The target was the DNA polymerase, beta domain protein region, from Chloroflexota.

Target sequence: MGADISFDTIFADTPVVVAWLFGSRAGGRVHARSDFDIAVLFAPETTREERARWRLELIGRLSAAYRSDAIDLAVLNDAPPLLRYEALRPRHVLYNRNDEERVAFEVRTMQEWFDWAPRYRRMLRARMKQFAEGNVRLGP

Starting binder: MKSILEILDLLEEKLDESENEEKSVYEILIEVAEEVFDDDETEEFEDSLSEKLSEIFNDNGSISDEEIAIAQFDFFVKFLEENGYSLN

In silico complex, binder last:
Amino acid sequence: MGADISFDTIFADTPVVVAWLFGSRAGGRVHARSDFDIAVLFAPETTREERARWRLELIGRLSAAYRSDAIDLAVLNDAPPLLRYEALRPRHVLYNRNDEERVAFEVRTMQEWFDWAPRYRRMLRARMKQFAEGNVRLGP
Amino acid sequence: MKSILEILDLLEEKLDESENEEKSVYEILIEVAEEVFDDDETEEFEDSLSEKLSEIFNDNGSISDEEIAIAQFDFFVKFLEENGYSLN
Repeated sequence: MGADISFDTIFADTPVVVAWLFGSRAGGRVHARSDFDIAVLFAPETTREERARWRLELIGRLSAAYRSDAIDLAVLNDAPPLLRYEALRPRHVLYNRNDEERVAFEVRTMQEWFDWAPRYRRMLRARMKQFAEGNVRLGP
Repeated sequence: MKSILEILDLLEEKLDESENEEKSVYEILIEVAEEVFDDDETEEFEDSLSEKLSEIFNDNGSISDEEIAIAQFDFFVKFLEENGYSLN
């Protein structure tokens, strides 16, 4: 399935600068019900409203290309640092219009992650302690 | 079969290891799953965790990284409970 997809055809007439594959399919753990987790970075001049409209359009295009309704599309322009890091971690690039912009974004994302990661881990440890003490209601 | 608290001790151990300082919580949760679950359970967990993150991002574009971290942890424990692990 993936070998036949032309990401140039999907993205070239859009403001997408880079697209990545992430999640279980980037790690090679694939089964019939696995989602296709795709992350995109739009050109900086796009508005949030434009990116939301493009997200819906691109989900449709990707669903047709993969012959699957299990497509999730993350817009990295609007994502918090943790989600940016998770999307980039596998380094699986699907589409790239501009190497310099891609590398700059990846570097900024890694820098933000390293600055934030100690705080994130501290929050996780606090949650674990609360759970072990019986003082937490788990979220949905 | 390990208890949930024993599994959380493993998670805390991995968080404290210097070699893991650059890994995300997602990566570390998958490594814990690999040590605790069989291959089928690990695949199910990874798919479900990825879907949960996508839901959070798509439904709550303004959600903080702290709220995301809490949601990842809560999802992990719920997954353990649903798969028959007991607290102790």

Every effect reported here rests on a computed assessment of a predicted structure, and nothing was measured.

## Mutant 1: positions 5 and 12

Binding was evaluated for L5->F/E12->R, which was predicted to hurt it severely. In the starting binder, the initial reference, these helix 1 residues packed against target A132 and M128, respectively. The mutant could not be placed reliably on the target, leaving the cause unresolved.

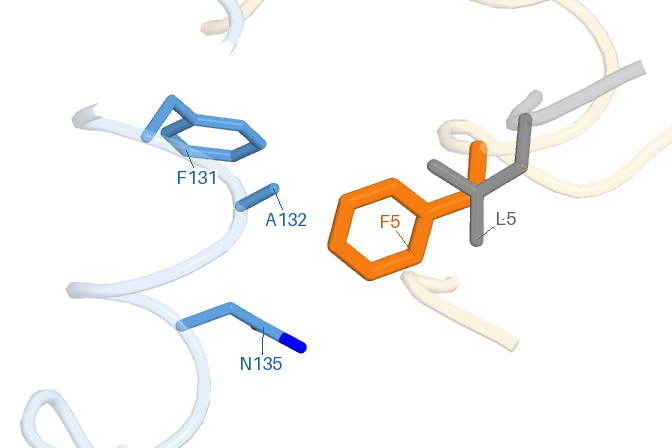
L5->F beside target F131, A132 and N135, with the old side chain gray, the new one orange and target residues blue. In every panel, a dashed line is a polar contact in that particular model; some don't hold up in repeat predictions, and the text doesn't count them.

## Mutant 2: positions 27 and 68

Predicted affinity for E27->F/I68->M went down. In helix 2, E27's salt bridge to target R89 gave way to a glancing contact. In helix 4, M68 met target Y120 instead of P80, L82 and L83. Either loss could have mattered.

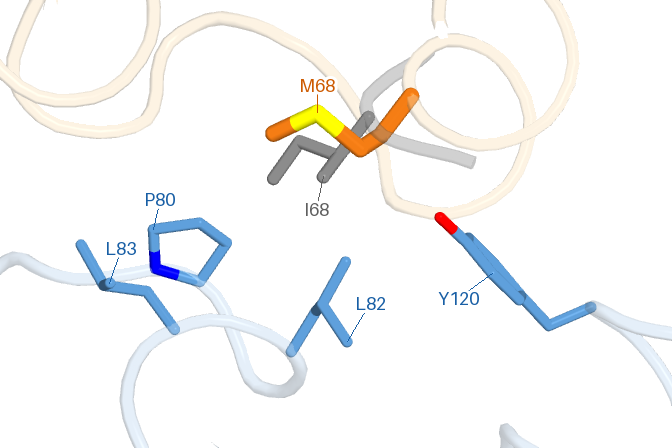
I68->M with target P80, L82, L83 and Y120.

## Mutant 3: position 68

The model indicated impaired binding for I68->L. Leucine kept target L82 but lost P80 and L83. Since the two side chains are isomers, shape probably mattered more than hydrophobicity.

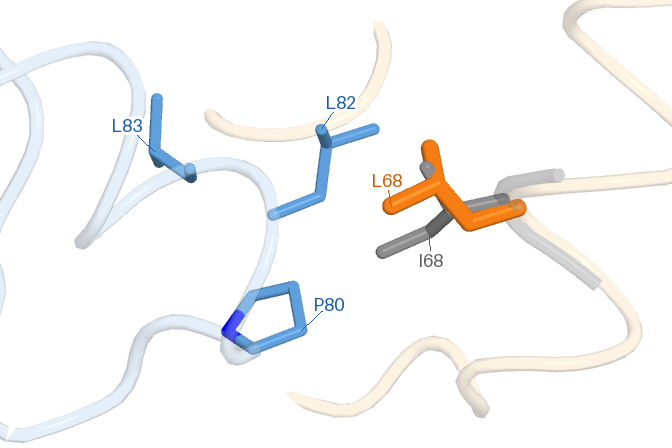
I68->L with target P80, L82 and L83.

## Mutant 4: positions 58 and 73

For N58->Q/F73->A, predicted binding deteriorated sharply, and no dependable complex emerged. N58 in helix 3 had hydrogen-bonded to target R55, while F73 in helix 4 lay against target L124, R127, M128 and F131. Removing the ring plausibly left a cavity, though that mutation was not tested alone.

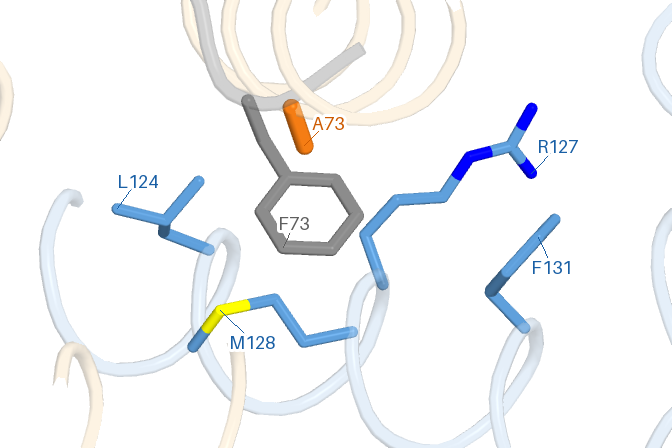
F73->A with target L124, R127, M128 and F131.

## Mutant 5: positions 16 and 74

Evaluation of D16->M/D74->H predicted weaker binding, with an uncertain placement. D16 in helix 1 and D74 in helix 4 had formed salt bridges with target R125 and R127, respectively. Neither replacement offered a negative charge, which may explain the decline.

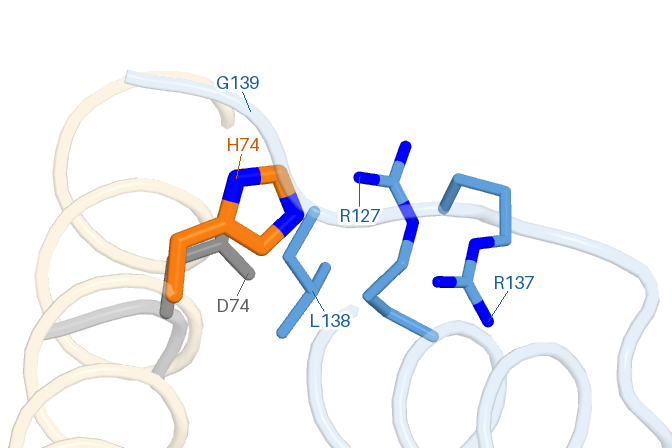
D74->H with target R127, R137, L138 and G139.

## Mutant 6: positions 65 and 68

Predicted affinity for D65->S/I68->A went up. In helix 4, D65 had rested on target P80, P81 and W116. Serine kept W116, packed against target L82 and hydrogen-bonded to its backbone. A68 retained only target L83, which binder I56 now also reached.

Smaller side chains may have let the helix settle against this nonpolar patch, although neither mutation could be credited alone. This mutant became the reference.

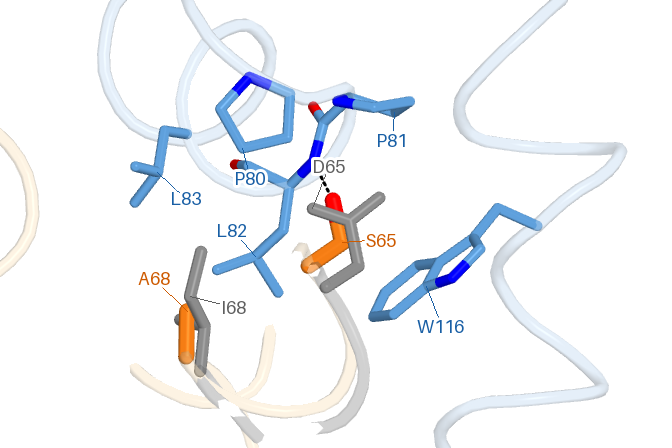
D65->S/I68->A with target P80, P81, L82, L83 and W116.

## Mutant 7: position 22

The model showed essentially unaltered binding for E22->G. This loop residue lost its packing on target F114, but its backbone kept a hydrogen bond to target Y85 and added one to W113. The side chain seemed dispensable, and the reference stayed.

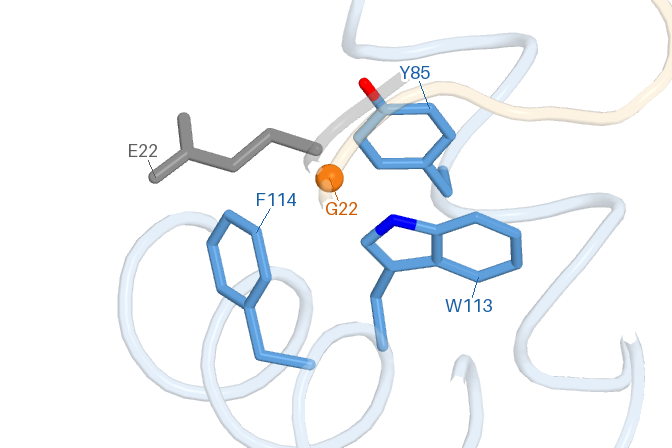
E22->G with target Y85, W113 and F114.

## Mutant 8: positions 21 and 57

For E21->S/F57->D, modelled binding deteriorated greatly. Loop residue 21 lost its backbone hydrogen bond to target R121. F57 in helix 3 had covered target F22, A74, L76, A79 and L83, whereas aspartate reached only L83. A short, negative side chain probably suited this patch poorly, especially with target D37 and D72 nearby, though E21->S may have contributed.

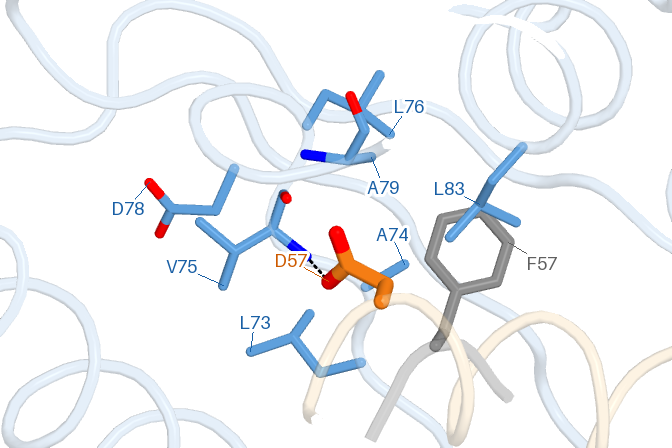
F57->D with target A74, L76, A79, L83 and neighbouring residues.

## Mutant 9: position 27

Binding was evaluated for E27->R, which was predicted to hurt it badly, leaving no reliable bound arrangement. Glutamate had paired with target R89, so the reversal likely turned attraction into repulsion.

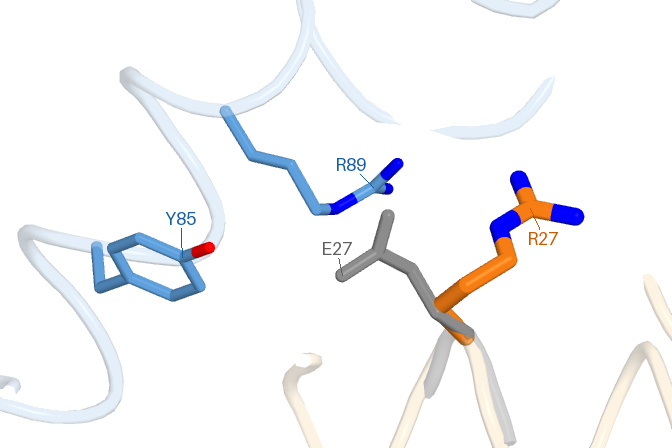
E27->R laid onto the reference's pose, with target Y85 and R89.

## Mutant 10: positions 34 and 68

Predicted affinity for E34->G/A68->K fell steeply, and the binder's position became uncertain. Glycine removed the group that linked helix 2 to target R29 by a salt bridge, and may have loosened the helix. Lysine put a long, charged chain where alanine had met target L83. Either could have been responsible.

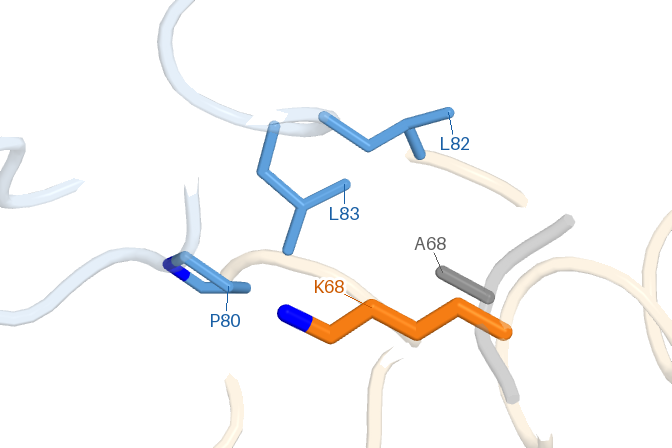
A68->K laid onto the reference's pose, with target P80, L82 and L83.

## Mutant 11: positions 12 and 68

The model indicated severely impaired binding for E12->R/A68->P, without a trustworthy complex. Proline might have distorted helix 4 beside target L83. Arginine, replacing a contact with target M128, might have been repelled by nearby target R125. Both mutants containing E12->R fared badly, but each carried a second mutation.

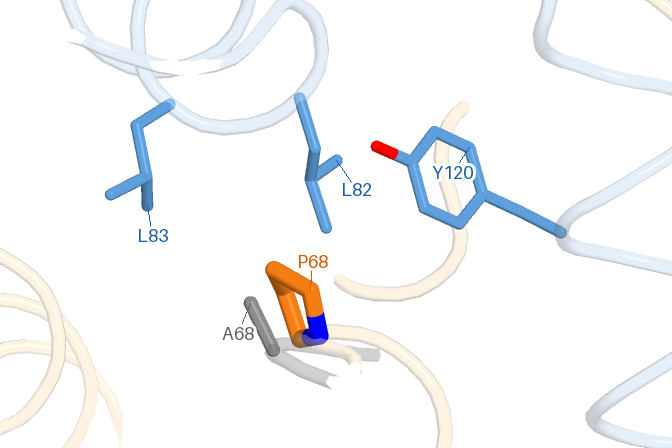
A68->P with target L82, L83 and Y120.

## Mutant 12: position 25

For V25->L, predicted binding improved greatly. In the reference, this helix 2 valine only grazed target L82 and E86. Leucine reached target Y120 and L124, restoring contacts that valine had made in the starting binder. Its extra length probably bridged a gap to this hydrophobic surface. Binder Q72 also gained a hydrogen bond to target E86, while binder L15 lost target R125. This mutant became the reference.

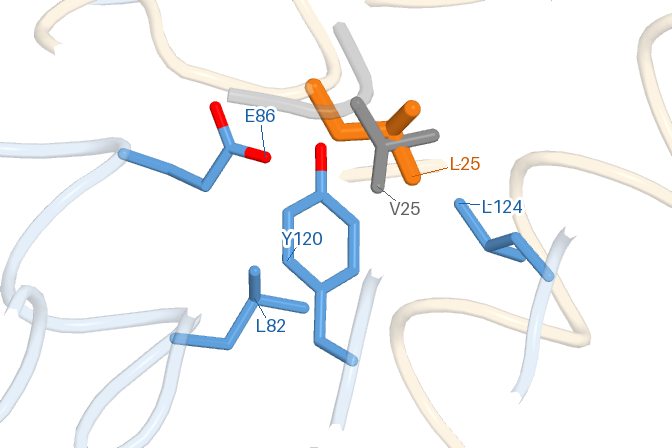
V25->L with target L82, E86, Y120 and L124.

## Mutant 13: positions 58 and 87

Evaluation of N58->F/L87->K predicted a loss of binding strength. F58 exchanged a hydrogen bond to target R55 for packing on target D72, L73 and A74. Near the binder's C-terminus, K87 kept target F131 and hydrogen-bonded to the backbone there and at A132. The added contacts did not explain the decline, though losing R55 might have contributed.

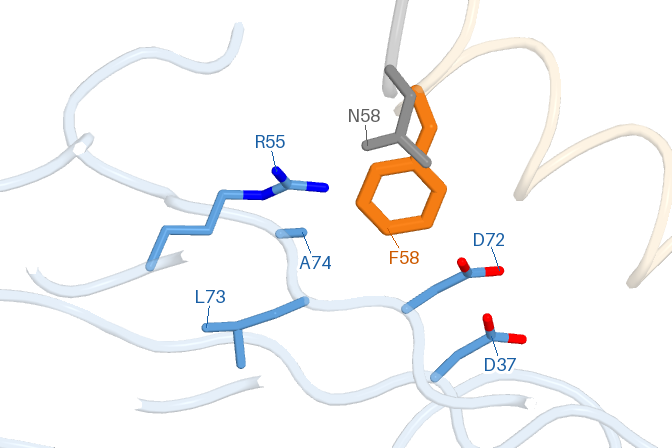
N58->F with target D37, R55, D72, L73 and A74.

## Mutant 14: positions 34 and 65

Predicted affinity for E34->P/S65->A dropped sharply. Proline lost the salt bridge to target R29 and may have strained helix 2. Alanine kept target W116 but, lacking a hydroxyl, lost the hydrogen bond to the target's L82 backbone, along with the packing there. The two effects could not be separated.

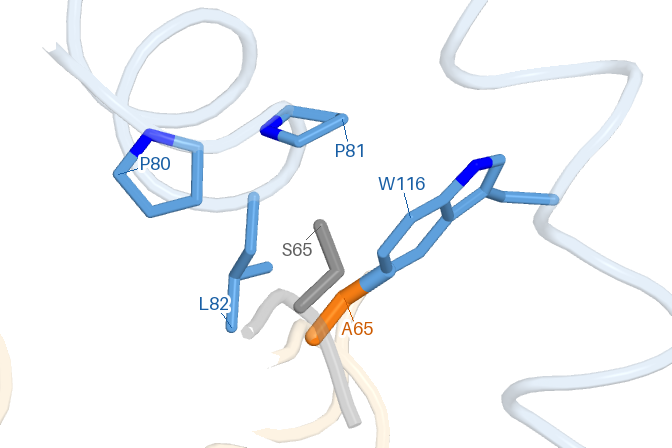
S65->A with target P80, P81, L82 and W116.

## Mutant 15: position 57

The model showed little change in binding for F57->R. Arginine still packed on target F22 and A74, gave up L76, A79 and L83, and formed salt bridges with target D37 and D72. Charge pairing apparently offset the lost packing, which aspartate could not have done here. The reference was retained.

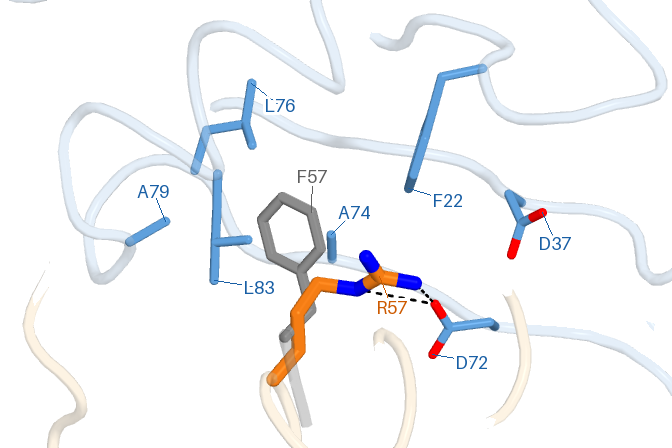
F57->R with target F22, D37, D72, A74, L76, A79 and L83.

## Mutant 16: positions 8 and 12

For L8->F/E12->D, predicted binding remained about the same. In helix 1, F8 kept target F131 and added M128, while D12 lost M128 and formed a salt bridge with target R125. A shorter acid appeared acceptable here, but the reference did not change.

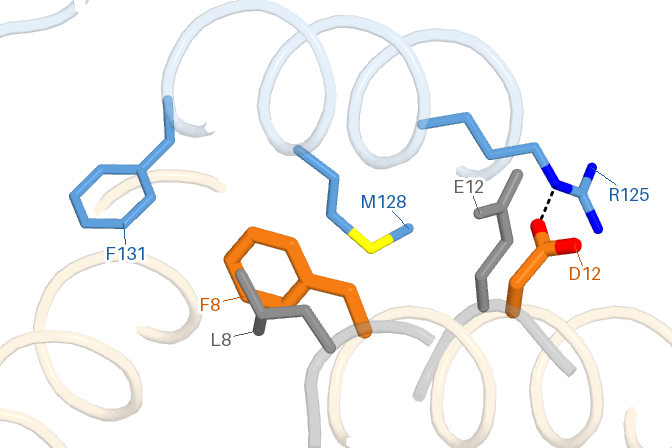
L8->F/E12->D with target R125, M128 and F131.

## Mutant 17: positions 15 and 58

Binding was evaluated for L15->W/N58->K, which was predicted to weaken it greatly. In helix 1, tryptophan kept target L124 and the backbone hydrogen bond to target R121, but shifted its packing from Y120 to R121. K58 traded target R55 for a salt bridge with target D72, and binder E66 lost its hydrogen bond to target W116. Tryptophan's bulk may have been awkward, but the contacts hardly accounted for so large a drop.

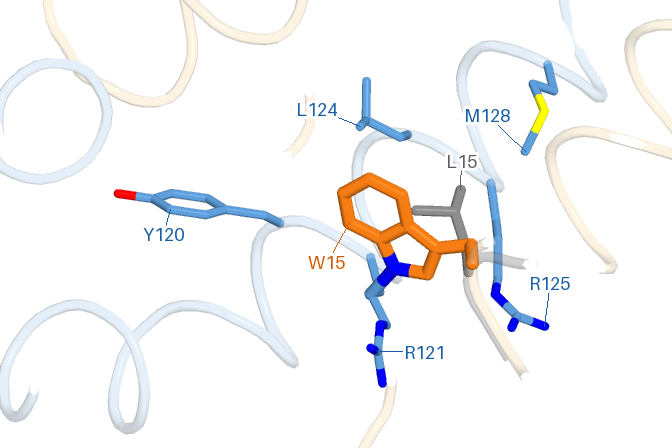
L15->W with target Y120, R121, L124, R125 and M128.

## Mutant 18: position 8

Predicted affinity for L8->F alone stayed about the same. The ring again added target M128 to the existing F131 contact, suggesting room for a larger hydrophobic residue but little benefit. It was not carried forward.

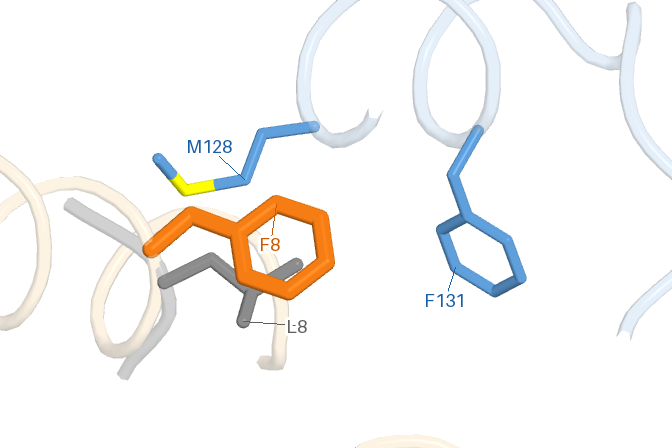
L8->F with target M128 and F131.

## The resulting binder

Mutant 12, carrying V25->L/D65->S/I68->A, was the best design. It had a confidently modelled interface and was predicted to bind far better than the starting binder.

Final binder: MKSILEILDLLEEKLDESENEEKSLYEILIEVAEEVFDDDETEEFEDSLSEKLSEIFNDNGSISSEEAAIAQFDFFVKFLEENGYSLN

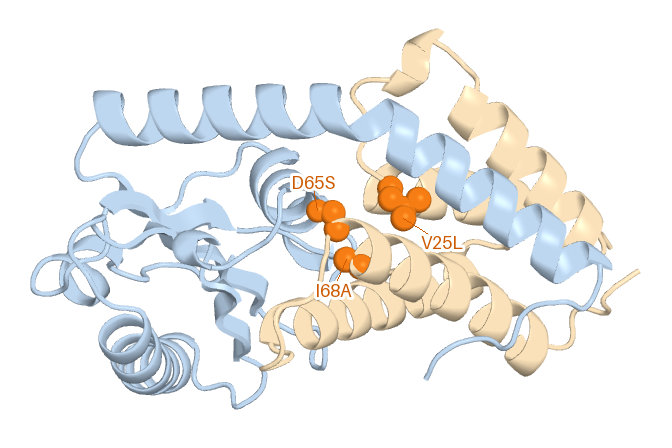
The final complex, with the target pale blue, the binder pale orange and side chains that differ from the start as orange spheres.

The predictions favored hydrophobic coverage of the target helix bearing Y120, L124, M128 and F131. Leucine at binder position 25 gave the clearest gain, supported by L15, F73 and either leucine or phenylalanine at 8. Against target L82 and L83, they favored the small binder pair S65 and A68, with serine bonding to the backbone. Binder position 57 accepted either phenylalanine for packing or arginine for reaching target D37 and D72.

They also favored keeping binder acids opposite target arginines: E27 with R89 most clearly and, more tentatively, D16 with R125, E34 with R29 and D74 with R127. Every mutant that replaced binder N58, the partner of target R55, fared worse, though all had another mutation.

The clearest binder substitutions to avoid were arginine at 27 and leucine at 68. On evidence from paired mutations only, the predictions also disfavored arginine at 12, tryptophan at 15, aspartate at 57, alanine at 73, glycine or proline at 34, and methionine, lysine or proline at 68.